Side-chain replacements in a nanobody directed at ribonuclease VapC

The target was ribonuclease VapC from an unclassified member of the Gemmatimonadota. Its binding site combined helices, a short strand and adjoining loops, with several arginines among aromatic residues.

Target sequence: MGPRILVDTGAWLAVFHRRDQYHDPAAAELRRLRAARTPLVVTNLVLAELHLHLVHGLGPARAADHLETLKSDPLIEEVFADQDLQAAALADWIRRFDDQAFTFTDAVSFALMRARRIPAAFTFDRHFSVAGFRMVPAGRR

Starting binder, a 112-residue nanobody: EVQLVESGGGLVQAGGSLRLSCVASGISSIDDWMAWYRQPPGNERDWVATIDDDETDYADSVKGRFTVSRDNAKNTLYLQMNSLEPEDTATYYCWDFSRAIWGQGTLVTVSS

Modelled complex:
């Protein structure tokens, strides 16, 4: 069983949107992670961002269905962004990397990955590599 | 102030070897969770290798040729690079996960 993988908003959107330009590599990567029984980690902030996008893209009923599916999946751990994670996100990521447009959601993900020793994220966002974390699927540059 | 300083880069012919060093200053010991990245000219920064305590992992493009190691007595992270290819030309950076700091980089140029 491999180490835990953090999943960002863009990866979920790519999985759920058949016409997303990254749909095929995202679907393939999710299949590999599930086949390997890799534990997946999301934050409550990622789920909030995801829901906003799904409401606009799929409508409220389907957005709710996807969110409930993710929250009930035993392979997925939802971690709530507590005060310590938020403080680390601001101090160590947003303020330190002041030439980068890190979102607060991304910076909380970086802080969580550091705190839990999660070396890699399922993402297509190059900010994760700038923050020193490996991106999956392989072949991203 | 904590800083990571890479060294050991230079010009080398294809097939050659180099050992890069990353020395942590401002602290008593190098961390157990570190990585090497590289940035080829005109390209984005790519992951090369990670060491977490005694466990190591490598990008497919360098497996079998590169070895990451740590010498705690010297407060130093190493990257041994063998069988170098022109495609290995890049600025190499070390990364400290716990402190969220990059080194300043060392240039490796592999000539054909």
């Amino acid at each position: 069983m491999g180490p835990r993988i953090l999943v960002d908003t863009g990866a979920w959107l790519a999985v759920f949107h058949r016409r997303d330009q990254y749909h095929d590599p995202a679907a393939a990567e999710l299949r590999r992670l599930r086949a390997a029984r890799t534990p997946l980690v999301v934050t409550n902030l990622v789920l909030a961002e995801l829901h906003l996008h799904l409401v606009h893209g799929l409508g409220p009923a389907r957005a709710a269905d996807h969110l409930e599916t993710l929250k009930s999946d035993p392979l997925i751990e939802e971690v709530f962004a507590d005060q310590d994670l938020q403080a680390a996100a601001l101090a160590d990521w947003i303020r330190r990397f002041d030439d980068q447009a890190f979102t607060f959601t991304d910076a909380v993900s970086f802080a969580l990955m550091r705190a839990r020793r999660i070396p890699a994220a399922f993402t297509f966002d190059r900010h994760f590599s700038v923050a020193g974390f490996r991106m999956v699927p392989a072949g991203r540059r | 102030e904590v800083q990571l300083v890479e060294s050991g880069g230079g010009l080398v012919q294809a097939g050659g070897s180099l050992r890069l060093s990353c020395v942590a200053s401002g602290i008593s010991s190098i961390d157990d969770w570190m990585a090497w990245y590289r940035q080829p000219p005109g390209n984005e920064r790519d992951w090369v290798a990670t060491i977490d305590d005694d466990e190591t992992d490598y990008a497919d493009s360098v497996k079998g040729r590169f070895t990451v190691s740590r010498d705690n007595a010297k407060n130093t992270l190493y990257l041994q690079m063998n069988s170098l290819e022109p495609e290995d030309t890049a600025t190499y950076y070390c990364w400290d996960f716990s402190r969220a700091i990059w080194g300043q980089g060392t240039l490796v140029t592999v000539s054909s």

All structures and binding outcomes described here were computed rather than measured. Residues are numbered sequentially along each chain, not by an antibody scheme. Each candidate was made from the best design so far, called the template, and compared with it.

The first candidate combined A100→R and I101→W in the binder's CDR3 loop. A100 had rested against target W93 and hydrogen-bonded through its backbone to target R96, which I101 only grazed. Predicted affinity went down, and the template was kept. The candidate could not be placed reliably on the target, and neither replacement could be blamed alone.

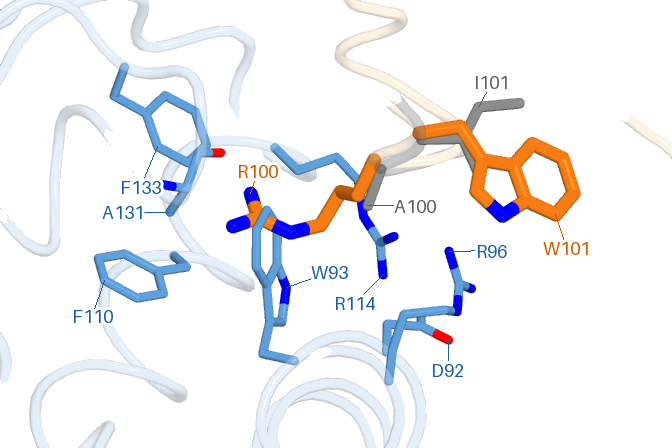
A100→R and I101→W laid onto the earlier pose near target W93 and R96, with old side chains gray, new ones orange and target residues blue. Throughout, dashed lines are the polar contacts of just the one model drawn; the text counts only contacts that most of the models share.

Also in CDR3, S98→L replaced a serine whose backbone hydrogen-bonded to target R114. With leucine in place, predicted binding fell. No dependable model of the complex emerged, so the cause remained unclear.

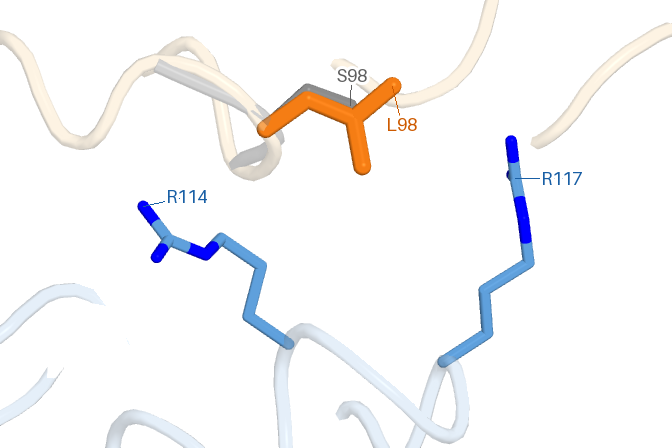
S98→L beside target R114 and R117.

In CDR2, D52→W replaced an aspartate that formed a salt bridge with target R117. This was predicted to make the nanobody a far tighter binder, and the candidate became the template. W52 lay against target R117 and P119, and the pose shifted. Binder W33 reached target F133, while binder Y37 traded some earlier contacts for ones with target F97 and the backbone of V130. Covering the nonpolar proline ring was probably worth more than the salt bridge, although the shift may also have contributed.

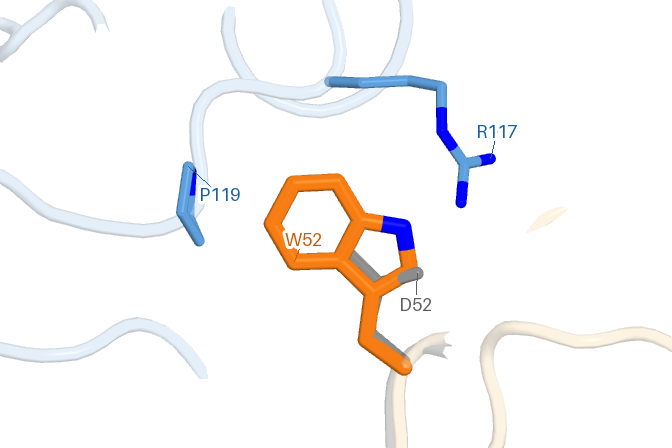
D52→W beside target R117 and P119, with the old binder laid onto the new pose.

The next candidate paired D53→G in CDR2 with W95→I in CDR3. D53 had only brushed target R117, whereas W95 had packed against target R96 and F97. Set against the template, its computed affinity came out far behind. No reliable pose was found. Losing the broad indole surface was a plausible cause, but the flexibility added by glycine could not be excluded.

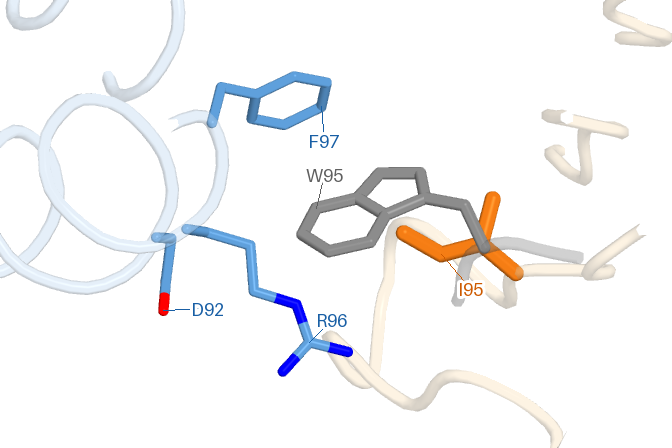
W95→I among target D92, R96 and F97.

The replacement F97→R altered the binder's own F97, a CDR3 residue that contacted target W93 and G132 and made a backbone hydrogen bond to target R114. The variant behaved in the prediction as a severely compromised binder. Arginine kept those contacts and added others, but binder Y37 lost a hydrogen bond to target A131, and binder W47 lost contact with target G132. A positive charge probably suited this aromatic patch beside target R114 less well than a phenyl ring did.

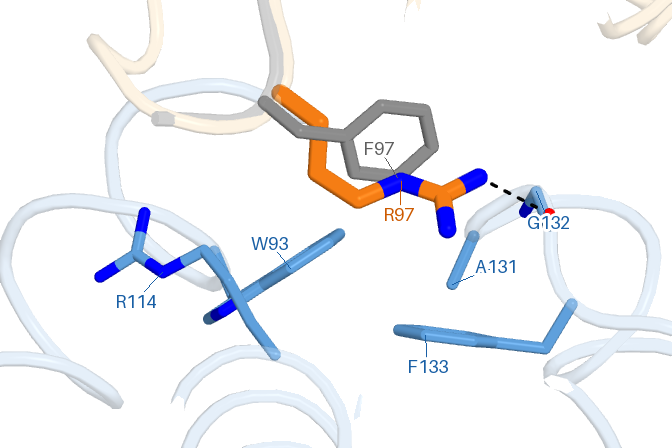
Binder F97→R among target W93, R114, G132 and F133.

W33→Y in CDR1 was tried together with Y58→I in CDR2. W33 had lain across target R114, R117 and F133, while Y58 scarcely reached target R141. The prediction registered a drop in affinity. Neither new residue held a steady contact, although binder T50 gained a hydrogen bond to the backbone of target G132. Tyrosine may have been too small to span the same surface, but its effect was not isolated.

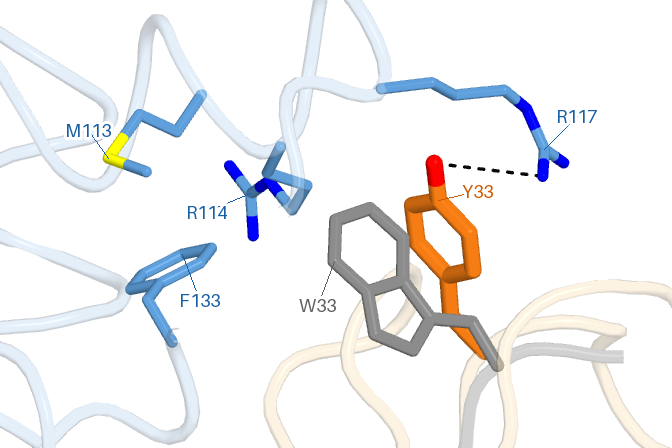
W33→Y near target R114, R117 and F133.

W33→Q then changed only the tryptophan covering target R114, R117 and F133. With glutamine there, modelled binding fell steeply. Q33 made just a glancing contact with target G132, binder Y37 lost its hydrogen bond to that glycine, and binder W52 came away from target P119. Both results at position 33 suggested that a large, flat ring was needed to reach the arginines and phenylalanine together.

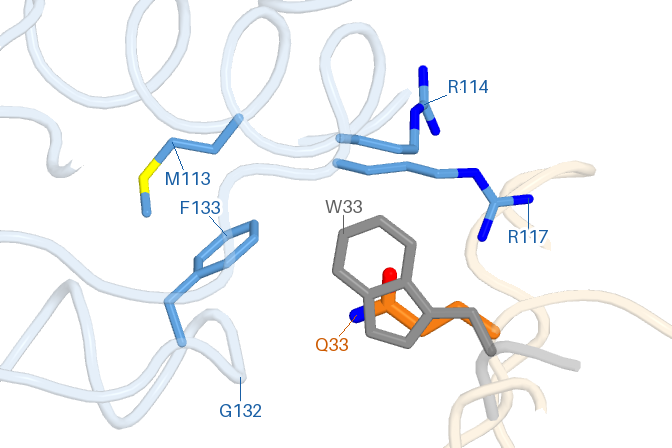
W33→Q near target R114, R117, G132 and F133.

Another pair joined D32→W in CDR1 with Y58→D. D32 had formed a salt bridge with target R117, and Y58 had lightly touched target R141. The pair was predicted to give a looser binder than the template. W32 leaned on R117, binder W33 lost its contact with that arginine, and D58 found no lasting partner. The new tryptophan may have competed with W33 while sacrificing a charge pair, though Y58→D could also have mattered.

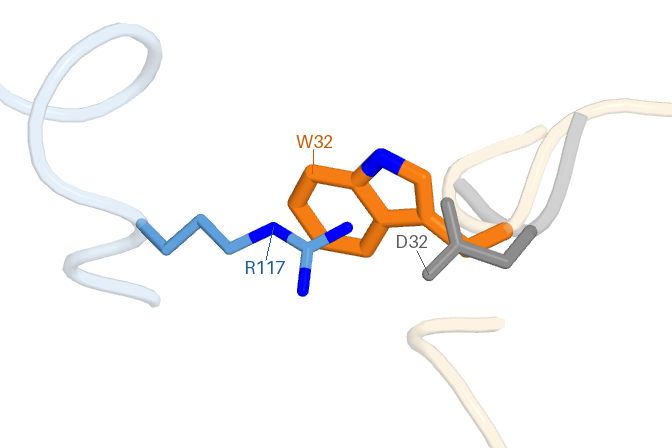
D32→W beside target R117.

In CDR2, A59→R replaced an alanine in marginal contact with target R141, the last residue of that chain. The variant's predicted affinity came out ahead, and it became the template. R59 touched R141 just as faintly, so the contacts did not explain the gain.

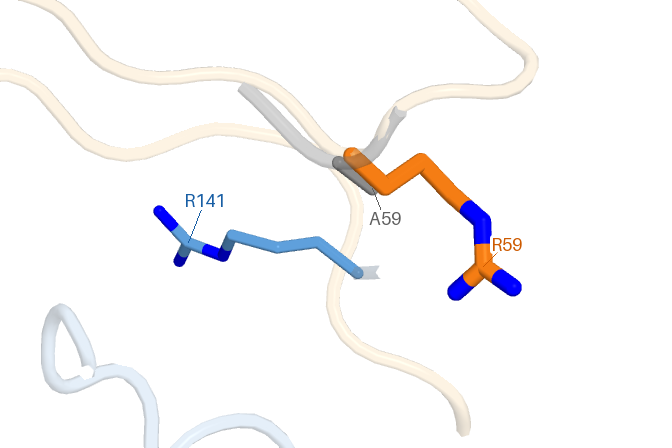
A59→R beside target R141.

R59→K exchanged that arginine, at the fringe of target R141, for another positive residue. The variant was modelled as a binder about equivalent to the template, and R59 was retained. K59 sat near the like charge of target R126, and binder D60 lost a backbone hydrogen bond with target R141. These peripheral differences apparently had little net effect.

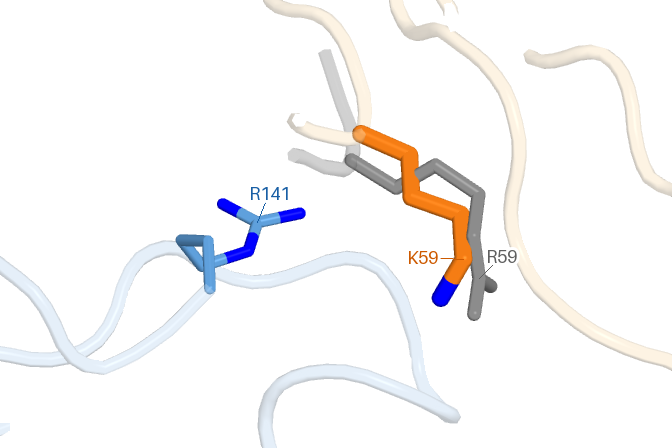
R59→K beside target R141.

D32→E and W52→L were introduced together. D32 had paired with the charge of target R117, and W52 had covered target R117 and P119. Computed affinity went up, and both replacements were carried forward. E32 kept the salt bridge and also packed against R117, while L52 stayed on P119. Binder D53 gained a salt bridge to R117, and binder T50 a hydrogen bond to the backbone of target G132. The smaller leucine may have opened R117 to acidic partners, or the longer glutamate may have reached it better, but the credit could not be divided.

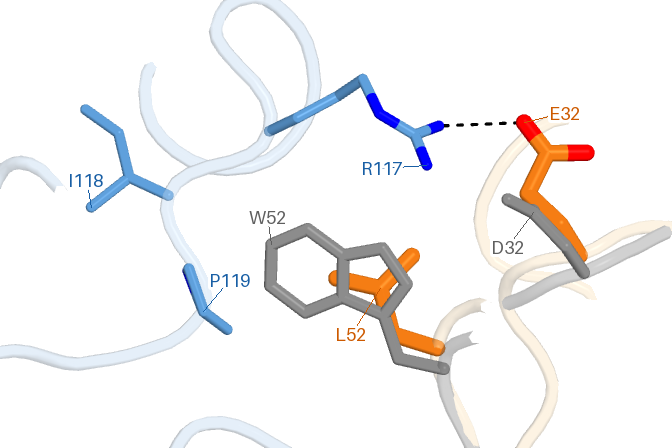
W52→L and D32→E around target R117, I118 and P119.

W95→Y changed the CDR3 tryptophan that rested on target R96 and F97. With tyrosine in place, predicted binding fell sharply. Y95 kept only the contact with target F97, and binder W33, Y37 and W47 each lost an interaction. In keeping with the earlier isoleucine candidate, the full indole seemed necessary to bridge both target residues and seat the surrounding interface.

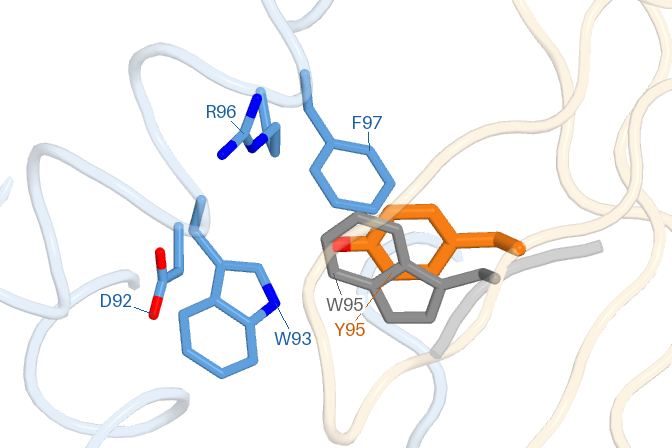
W95→Y among target W93, R96 and F97.

A100→N replaced the CDR3 alanine, which now sat against target D92 and still hydrogen-bonded through its backbone to target R96. The prediction was for a far looser binder. No trustworthy pose was obtained, so crowding by the larger, polar side chain was only a conjecture.

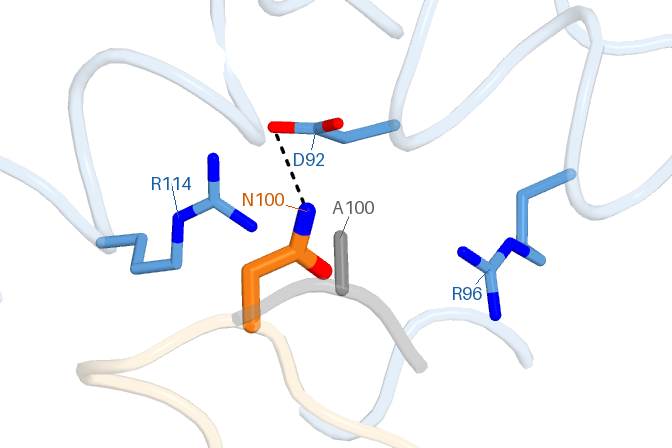
A100→N near target D92, R96 and R114.

A100→I put a branched nonpolar residue in the same place beside target D92 and R96. Its computed affinity came out far behind that of the template. I100 preserved the alanine's contacts and added packing against target R96 and R114, so lost contacts were not the explanation. Since every larger residue tried here accompanied a decline, the loop probably needed a small side chain to settle without strain.

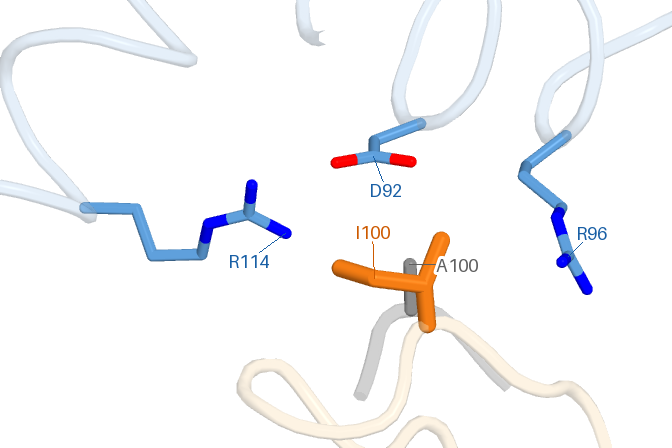
A100→I near target D92, R96 and R114.

L52→N exchanged the CDR2 leucine on target P119 for a polar residue of similar size. The variant behaved in the model as a greatly weakened binder. N52 hydrogen-bonded to target R117 but left the proline. Like the original aspartate, it offered a polar bond where tryptophan and leucine had supplied packing, which suggested that covering P119 was this position's main contribution.

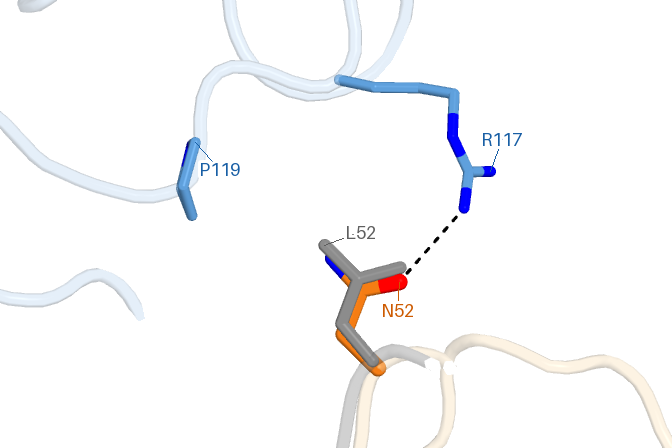
L52→N beside target R117 and P119.

S98→Y replaced the CDR3 serine, which by now only skimmed target R114. Predicted affinity moved up, and the candidate became the template. Y98 lay against R114 and hydrogen-bonded to target R117. A flat ring tipped with a hydroxyl probably served these arginines as leucine could not, although leucine had been tried on an earlier template with a different pose.

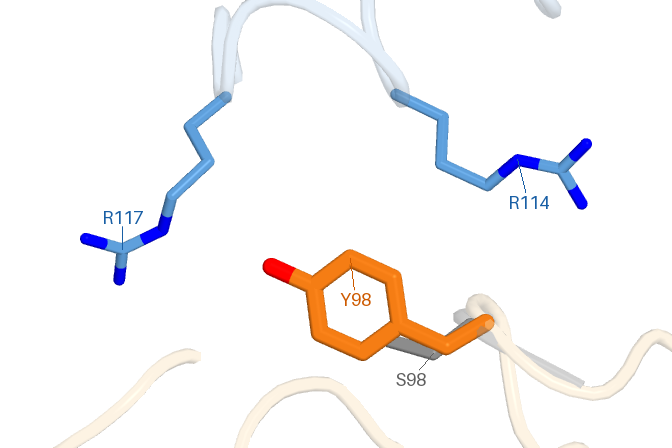
S98→Y beside target R114 and R117.

This last candidate was the best overall. It differed from the start by D32→E, D52→L, A59→R and S98→Y, and it was predicted to bind far better, with a confidently modelled interface.

Final sequence: EVQLVESGGGLVQAGGSLRLSCVASGISSIDEWMAWYRQPPGNERDWVATILDDETDYRDSVKGRFTVSRDNAKNTLYLQMNSLEPEDTATYYCWDFYRAIWGQGTLVTVSS

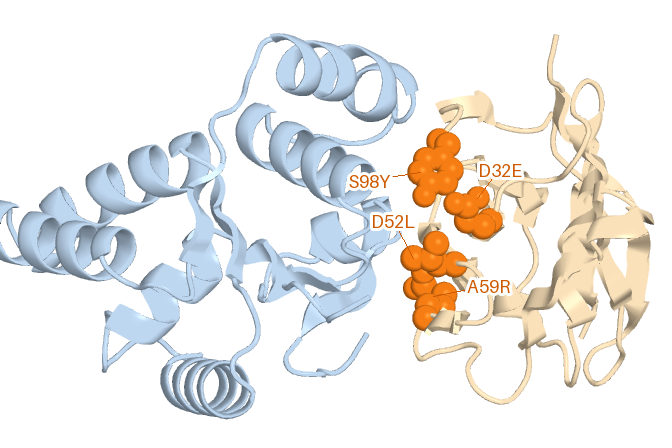
The final complex, with the target pale blue, the binder pale orange and the side chains that differ from the start as orange spheres.

Taken together, the predictions favored an aromatic core on the binder: W33 across target R114, R117, P119 and F133, W95 against target W93, R96 and F97, and F97 against target W93, G132 and F133. Binder framework residues Y37, W47 and W102 added packing or hydrogen bonds to the target backbone, but were never varied.

Around that core, the predictions favored a nonpolar residue at binder position 52 to cover target P119, tyrosine at 98 to engage target R114 and R117, and a small alanine at 100. Acidic residues at binder positions 32 and 53 appeared to suit R117, although neither was tested alone and only D53 showed a salt bridge in the final model. Arginine and lysine served about equally at 59. The changes to avoid were smaller side chains at 33 or 95, a positive charge at 97, a short polar residue at 52 and added bulk at 100, even when the replacement made new contacts.